# Nanobody design against an actinomycete polyketide cyclase

Target, a polyketide cyclase from Actinomycetes: MVKVEVQSVFACTPEAYLEFVMDPERYSEVDDKINDIGWVRRDGDVCQFLFRPSLPGMSLPEPRAVSRMSLTPGERVDVRLAPVARNALNRLVSKFSARFSCVPVDGGIRVTRMISFDFNPVVRWFFEPRVRQALQASVEREHVLAKPLLEQGGQR

Starting nanobody, numbered sequentially along the chain: EVQLVESGGGVVQPGGSLRLSCAASGSIFGVVIMAWYRQAPGKQRELVALILPGDLIYSADSVKGRFTISRVNAKDTVYLQMNSLRPEDTALYYCYMISPRGTLPLKYWGQGTLVTVSS

Computed backbone of the complex, before any changes:
């Protein structure tokens, strides 16, 4: 199993951060794992979107996937693949989950970004080391790019 | 340098069958994934079927129940049995294999074999 967790402090509100995450077109600008968004459908605290996943070194050209994000207001966004036939290859290869959470701190919020892959045992030896190596850097880059965007808007 | 060579393409009537094969020209250590892709004129290349270790198989919805992927590990050979062919299956079919070398996988593509389904 690969699990990466990165923490940062952003000078913005919990609402500003979580709504940024719940907007896939904005969030994909800082997350290089999300490409070619096809459609976005939001119903209240649930958002689903069609996209092309990209993990460094793992490019299979490439079934698009549908992500499902669930907002718990003021606290977190939980992410999984939607339970649809289109996601069959991704589900064959791994179980994916992610979470974006925040807690208030002096001067803003402490953000915790978690992402995990539990690979099918028959391919784990191939995927896990490569994903582990690439995933940490990708998530750290998300925070580096997101921080200025949120702090410009969040300080208003 | 290893090359992938496809064969078995051709012209067939709707409802017909073809069997594609693909072999590596040399040894590929530890082939992890074997797949068939296709590209019709004016369309993007799409995954048709994929086989993982332990004979775990994925097939695209458009070909499920009609196409069957299989592999022969000792020869680095992959097959695609295509039954109940339709005009929309007309495309250039590519073999694809992934080998685990270094930190990045080595990716091998064939040149393609043409399948034409027409009356």
């Amino acid at each position: 199993m690969v699990k990466v967790e990165v923490q940062s402090v952003f000078a913005c509100t919990p609402e500003a951060y979580l709504e940024f995450v719940m907007d896939p077109e904005r969030y994909s600008e800082v997350d290089d794992k999300i490409n070619d968004i096809g459609w976005v459908r939001r119903d209240g605290d649930v958002c689903q979107f069609l996209f092309r996943p990209s993990l460094p070194g793992m490019s299979l050209p490439e079934p698009r996937a549908v992500s499902r994000m669930s907002l718990t207001p003021g606290e977190r966004v939980d992410v999984r693949l939607a339970p649809v036939a289109r996601n069959a290859l991704n589900r064959l290869v791994s179980k994916f989950s992610a979470r974006f959470s925040c807690v208030p701190v002096d001067g803003g919020i402490r953000v915790t970004r978690m992402i995990s892959f539990d690979f099918n045992p028959v391919v784990r030896w191939f995927f896990e080391p490569r994903v582990r190596q690439a995933l940490q850097a990708s998530v750290e880059r998300e925070h580096v790019l997101a921080k200025p965007l949120l702090e410009q808007g969040g300080q208003r | 340098e290893v090359q992938l060579v496809e064969s078995g393409g051709g012209v067939v009537q709707p409802g017909g069958s073809l069997r594609l094969s693909c072999a590596a020209s040399g040894s590929i250590f530890g082939v992890v994934i074997m797949a068939w892709y296709r590209q019709a004129p004016g369309k993007q290349r799409e995954l048709v079927a994929l086989i993982l270790p332990g004979d775990l198989i994925y097939s695209a919805d458009s070909v499920k129940g009609r196409f069957t992927i299989s592999r022969v590990n000792a020869k680095d050979t992959v097959y695609l049995q295509m039954n109940s062919l339709r005009p929309e299956d007309t495309a250039l079919y590519y073999c694809y294999m992934i080998s685990p070398r270094g930190t990045l996988p080595l990716k091998y593509w064939g040149q393609g074999t043409l399948v034409t389904v027409s009356s």

All structures and binding effects here are model predictions, and experiments might show something different.

## The CDR2 and CDR3 loops

Does P53->F/T103->G make the nanobody bind the target better? No, predicted binding is far worse. In the starting design, which is the first parent, P53 in CDR2 rests against target V123, while T103 in CDR3 only grazes target R130. The mutant has no reliable modelled position on the target. Phenylalanine may be too bulky for the proline's place, and both changes could loosen their loops.

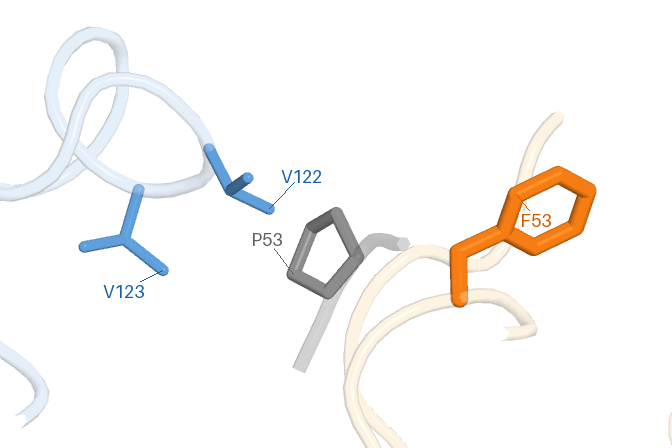
P53->F beside target V122 and V123, with the old side chain gray, the new one orange and target residues blue. Throughout, dashed lines are the polar contacts of just the one model drawn; the description keeps to bonds found in a majority of the models.

Does T103->P/L104->D make this nanobody a better binder? Yes, it is predicted to, and this mutant becomes the parent. P103 brushes target R130 much as threonine does, while D104 gives up leucine's faint contacts with target G57 and R130. These contacts do not explain the gain. Proline may stiffen CDR3, and aspartate may suit a position facing water.

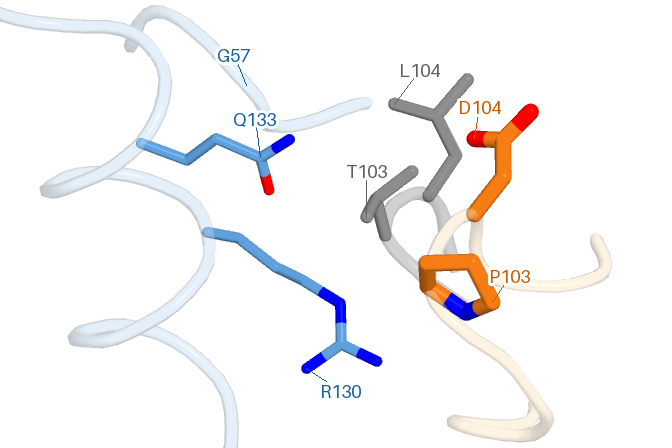
T103->P/L104->D with target G57, R130 and Q133.

Would Y58->V/Y96->V/I98->T disrupt binding to the target? Yes, modelled binding is severely disrupted. The parent sets Y58 of CDR2 against target L89 and Y96 of CDR3 against target P61, with I98 lightly touching target S59 and F126. No convincing complex emerges for the mutant. Losing both aromatic rings plausibly leaves too little surface to cover these nonpolar target residues.

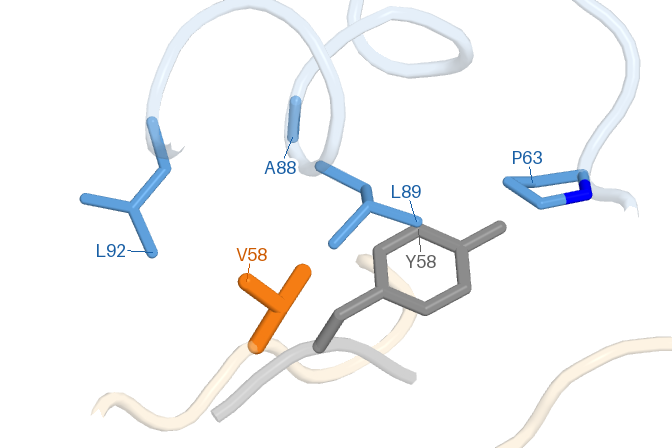
Y58->V with target P63, A88, L89 and L92.

Does L56->I/Y58->F/P105->M improve binding? No, computed binding falls sharply. In the parent, L56 of CDR2 lies against target L92 and V122, Y58 meets target L89, and P105 of CDR3 meets target F126. All the replacements are hydrophobic, yet the mutant cannot be placed with confidence. Leucine's shape, tyrosine's hydroxyl or proline's rigidity may therefore matter.

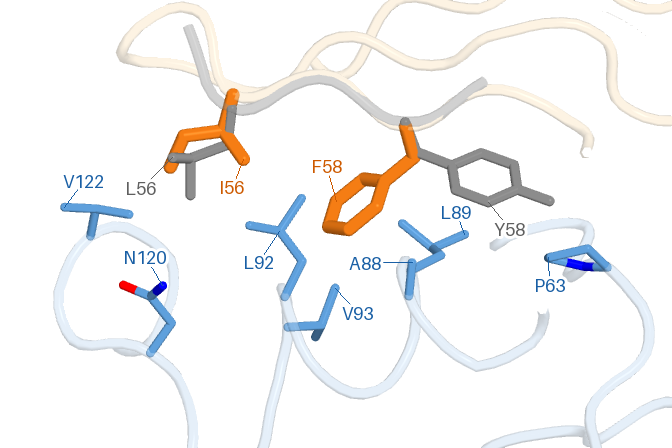
Y58->F and L56->I laid onto the parent's pose, near target L89, L92 and V122.

## CDR1 and the target's aromatic patch

Is the nanobody a better binder with V31->G/P53->L/P100->K? No, it is predicted to be a much worse one. The parent's V31 in CDR1 has no lasting contact, but P53 meets target V123. Its P100 in CDR3 sits on target W125 and F126 and forms a backbone hydrogen bond to target R130. The mutant's placement is uncertain, possibly because lysine brings positive charge toward that arginine or because the loops become more flexible.

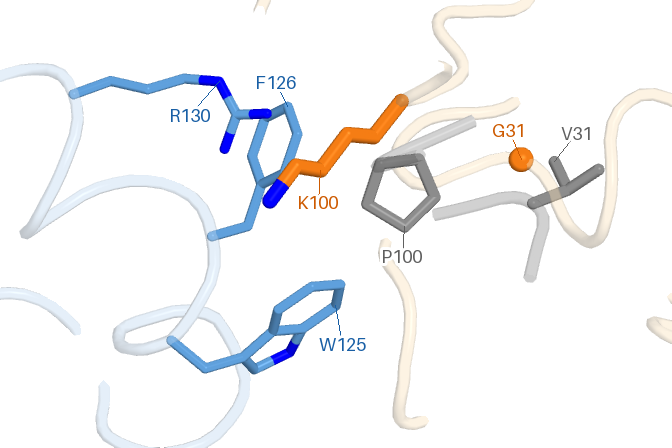
P100->K and V31->G with target W125, F126 and R130.

Would G30->N disrupt binding? No, predicted binding looks about the same, and the parent keeps G30. This CDR1 glycine has no stable target contact, and asparagine just reaches target W125. A hydrogen bond also appears between the nanobody's framework Q44 and target R52, without a clear benefit. Position 30 seems peripheral to the interface.

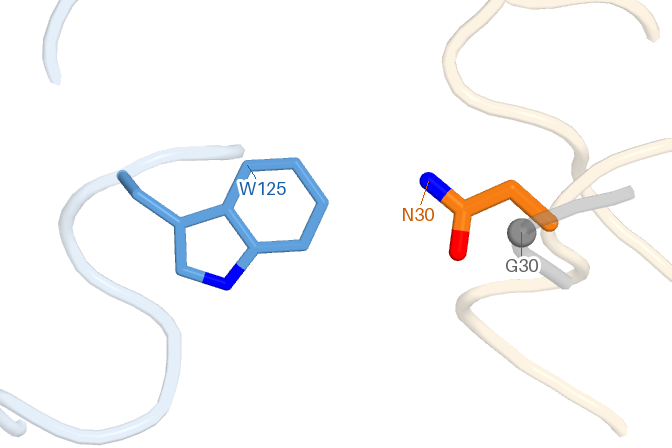
G30->N beside target W125.

Does V32->L/L56->I/P100->V help the nanobody bind? No, it is expected to bind far less well. The parent's V32 in CDR1 and P100 both press against target W125 and F126, while L56 covers target L92 and V122. The mutant finds no dependable binding arrangement. Since every replacement is nonpolar, the problem is probably one of fit or loop shape.

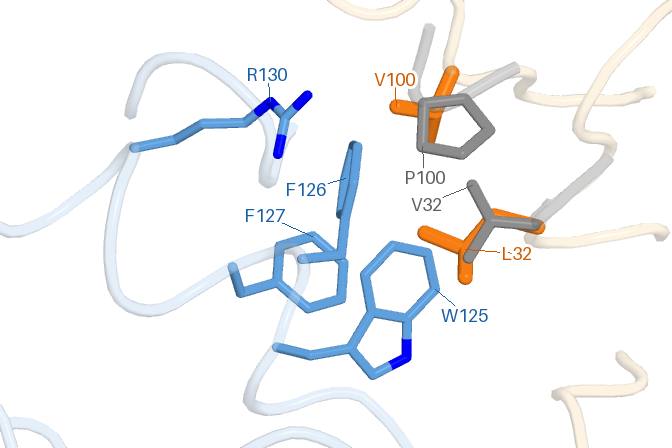
V32->L and P100->V with target W125, F126, F127 and R130.

## CDR2 and CDR3 along the target's helices and loops

Does L50->T/L52->I make a better binder? No, a worse one in the prediction. Both CDR2 positions keep their partners, with 50 against target L89 and 52 against target V123, so no lost contact explains the decline. The new side chains both branch close to the backbone and may fit less comfortably, and threonine puts a polar group near a target leucine.

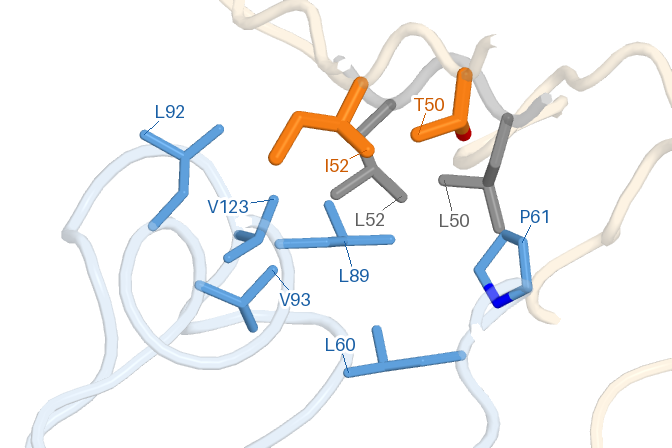
L50->T/L52->I with target residues including P61, L89 and V123.

Would Y96->L/P105->Y/K107->N weaken binding? Yes, the predicted loss is large, and the complex becomes poorly defined. In the parent's CDR3, Y96 contacts target P61, P105 contacts target F126, and K107 donates a hydrogen bond to target S59. The shorter leucine and asparagine may fail to reach their partners, while tyrosine could crowd the target's aromatic ring.

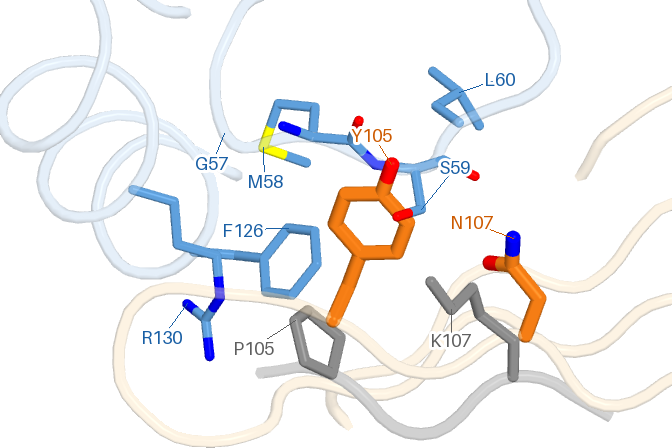
P105->Y and K107->N overlaid on the parent's pose, near target S59, F126 and R130.

Does the nanobody bind better with L50->E/P53->W/P100->D? No, modelled binding is far poorer, with no trustworthy placement. The parent's L50 meets target L89, P53 meets target V123, and P100 meets target W125 and F126. Burying acidic groups against such surfaces is generally costly, and tryptophan needs much more room than proline. Any attraction between D100 and target R130 appears insufficient to compensate.

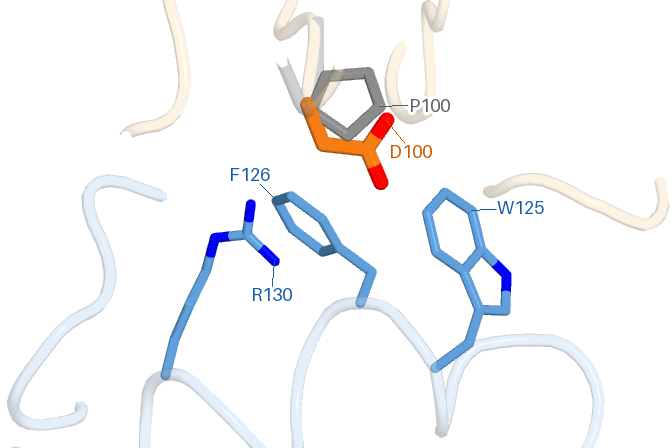
P100->D laid onto the parent's pose, with target W125, F126 and R130.

Would Y58->A disrupt binding to the target? Yes, severely, according to the prediction. The parent's tyrosine leans on L89 in a target helix, and cutting it back to a methyl group leaves no credible bound arrangement. Because this change comes alone, it points directly to Y58, probably for the broad surface its ring offers the helix.

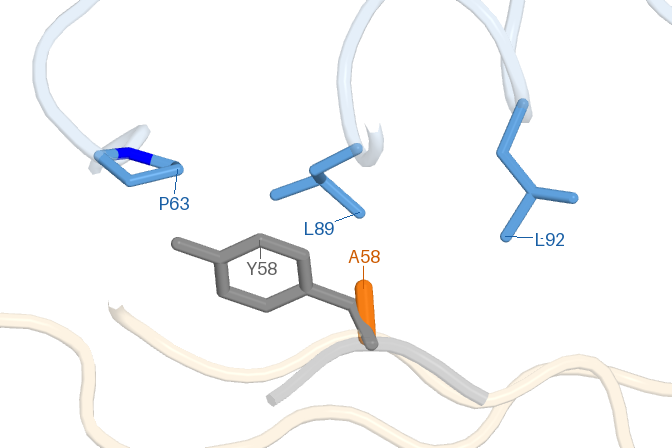
Y58->A with target P63, L89 and L92.

Does L52->N/I57->V give a better binder? No, the computed result is a far worse one, whose position on the target is unresolved. In the parent's CDR2, L52 nestles against target V123, while I57 only skims target L92. Putting a polar amide against valine seems the likelier cause, though neither change is tested alone.

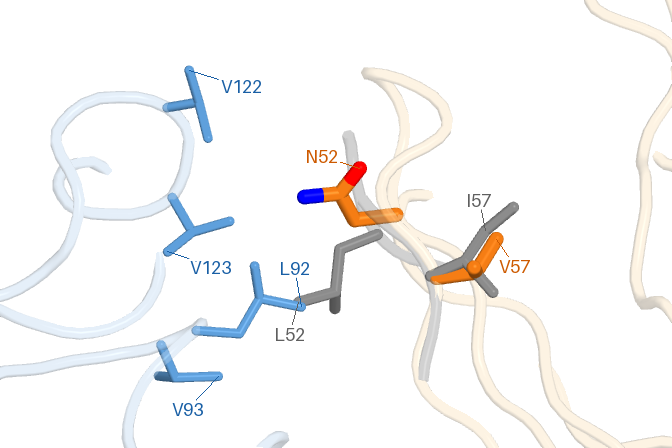
L52->N/I57->V overlaid on the parent's pose, with target L92, V93, V122 and V123.

Does Y58->F/P100->V strengthen binding? No, predicted binding drops steeply, and no clear docking remains. Phenylalanine keeps the ring that meets target L89 but lacks the hydroxyl. Valine stays nonpolar but removes the proline ring that lies on target W125 and F126. That ring may also hold the nanobody's backbone in place for its hydrogen bond to target R130.

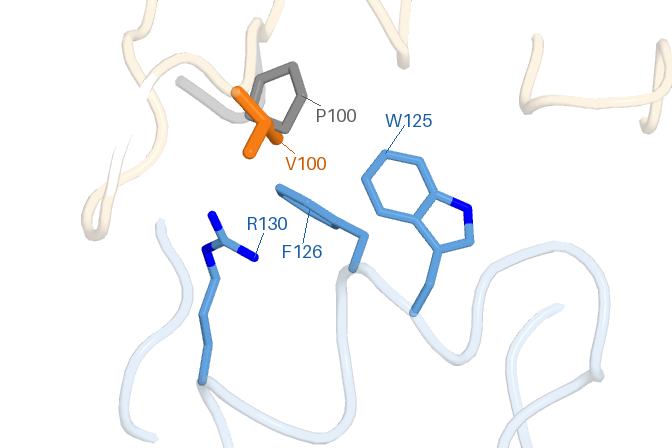
P100->V placed on the parent's pose, beside target W125, F126 and R130.

Would Y58->F/Y96->L disturb binding? Yes, it is predicted to do so badly. The parent's tyrosines contact target L89 and P61 respectively, and without them the mutant has no settled position. Every mutant carrying Y58->F fares poorly, which hints at a role for the hydroxyl, but each has other changes that could be responsible.

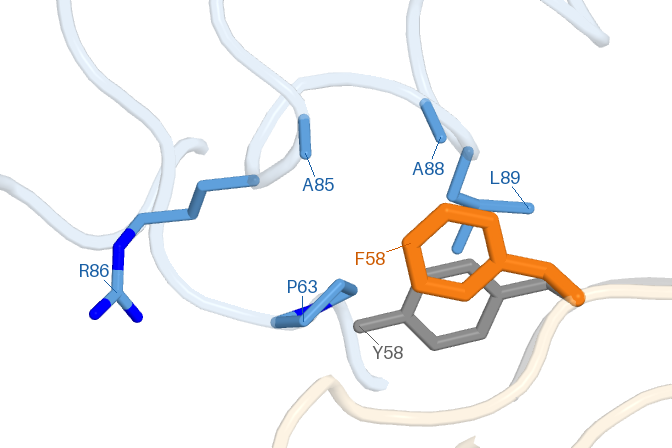
Y58->F laid onto the parent's pose, near target P63, A85, R86, A88 and L89.

Does L56->V/I57->N/P103->V make this a better binder? No, it is expected to be much worse. The parent's L56 spans target L92 and V122, whereas I57 and P103 make only glancing contact with target L92 and R130 respectively. The mutant's contacts cannot be read reliably. Valine may be too short at 56, and the other changes may alter loop shape.

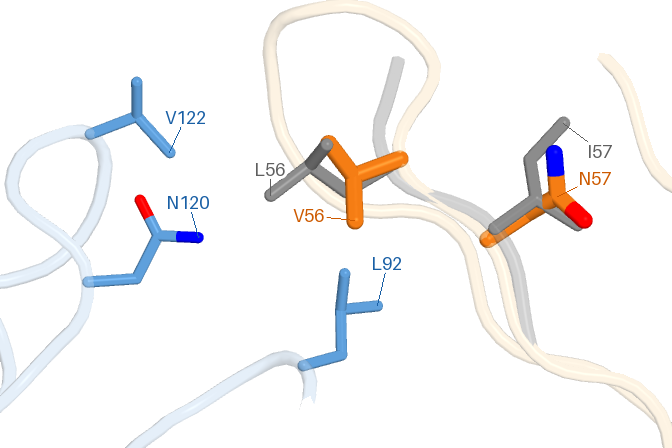
L56->V and I57->N overlaid on the parent's pose, with target L92, N120 and V122.

Does L52->G/I57->V/Y58->N make the nanobody bind more tightly? No, modelled binding is far weaker, with no well-defined complex. Glycine removes the side chain facing target V123, valine trims the one near target L92, and asparagine replaces the ring against target L89. CDR2 probably loses too much hydrophobic surface.

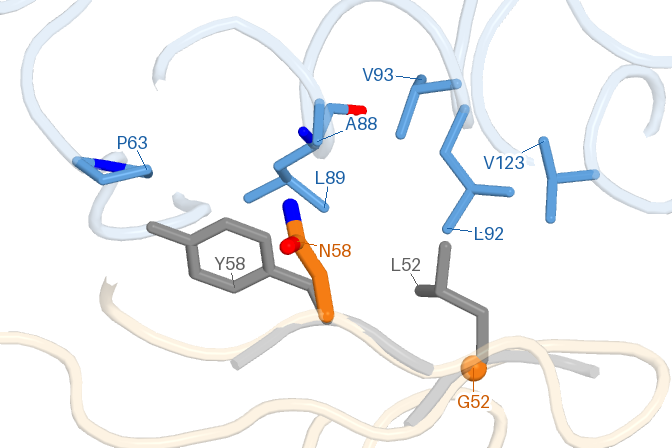
Y58->N and L52->G with target residues including L89, L92 and V123.

## Around target P61 and the aromatic patch

Does L50->A make this nanobody a better binder? Yes, predicted binding improves, and the mutant becomes the parent. Where leucine rests on target L89, alanine lightly touches target P61, and the nanobody shifts. Its I33 and A35 in CDR1 and L47 in the framework now close against target P61. In exchange, V32 and P100 lose their packing with target W125, and L52 loses its packing with target V123.

A very small side chain at 50 may make room for this arrangement. The threonine and glutamate tried earlier, alongside other changes, are both larger and more polar.

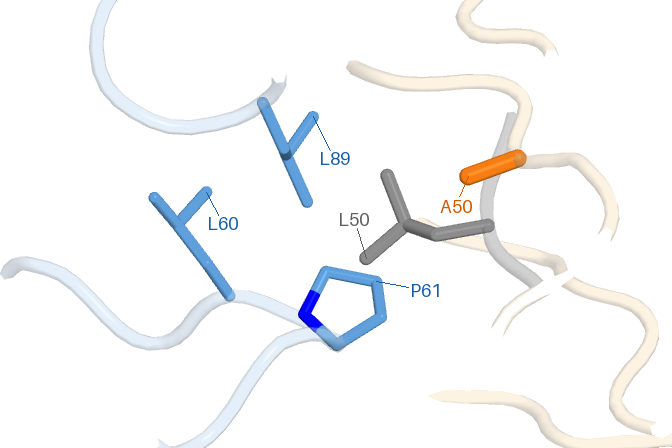
L50->A with target L60, P61 and L89.

Would V31->P/S99->A/P105->A disrupt binding? No, it enhances predicted binding, and these changes are kept. Unlike valine, P31 settles against target W125 and F126. In CDR3, A99 has no persistent contact, like the serine before it, and A105 eases away from target S59 as I98 comes against that residue. The nanobody also gives up the packing of V32 with target F126, L52 with target L89, and P53 with target F127.

Proline rings stack well on aromatic faces, so P31 is a plausible source of the gain, but its effect is not isolated.

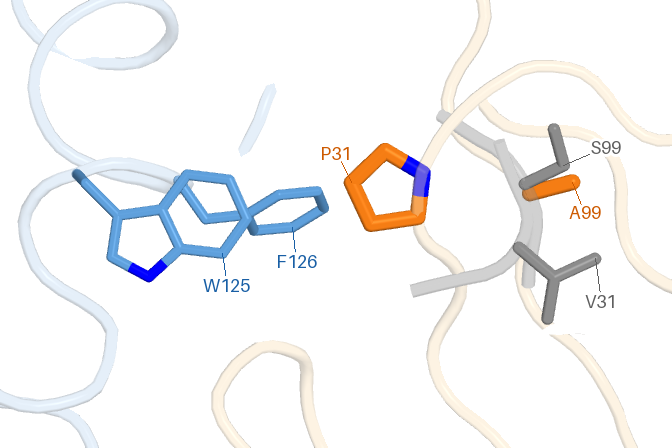
V31->P and S99->A with target W125 and F126, the parent laid onto the new pose.

## The whole interface

The best design carries V31->P/L50->A/S99->A/T103->P/L104->D/P105->A. It is predicted to bind far better than the starting nanobody, with moderate confidence in the modelled interface.

Its sequence is: EVQLVESGGGVVQPGGSLRLSCAASGSIFGPVIMAWYRQAPGKQRELVAAILPGDLIYSADSVKGRFTISRVNAKDTVYLQMNSLRPEDTALYYCYMIAPRGPDALKYWGQGTLVTVSS

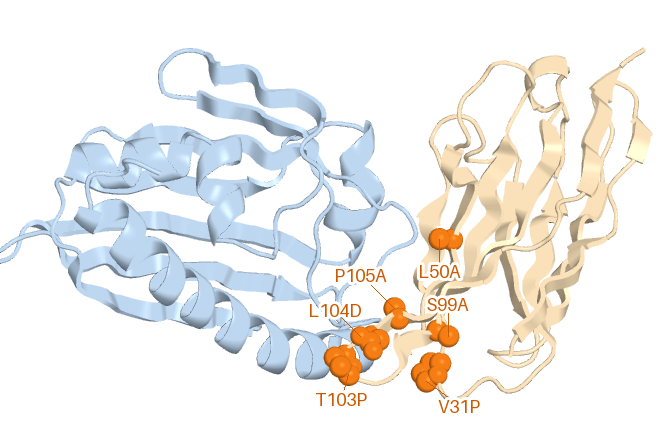
The final complex, with the target pale blue, the nanobody pale orange and side chains that differ from the start as orange spheres.

The predictions favor a closely fitted, mostly hydrophobic surface covering three parts of the target. Around target P61, they favor the nanobody's nonpolar I33, A35, L47 and I98 and aromatic Y37 and Y96, with a small alanine at 50. Y37 also forms a hydrogen bond to the backbone of target P61.

Along the target helix bearing A88, L89 and L92, they favor tyrosine at nanobody position 58. Leucine at 56 bridges target L92 and the loop containing V122 and V123, and leucine at 52 meets target V123 and F127. At the aromatic patch, they favor compact prolines, with the nanobody's P31 and P53 against target W125 and F126 and its P100 against target F126.

The clearest change to avoid is stripping the ring from the nanobody's Y58. On the weaker evidence of combined changes, the predictions also disfavor replacing P53, Y96 or P100, shortening or rebranching L52 and L56, and putting polar or charged side chains against the target's hydrophobic patches.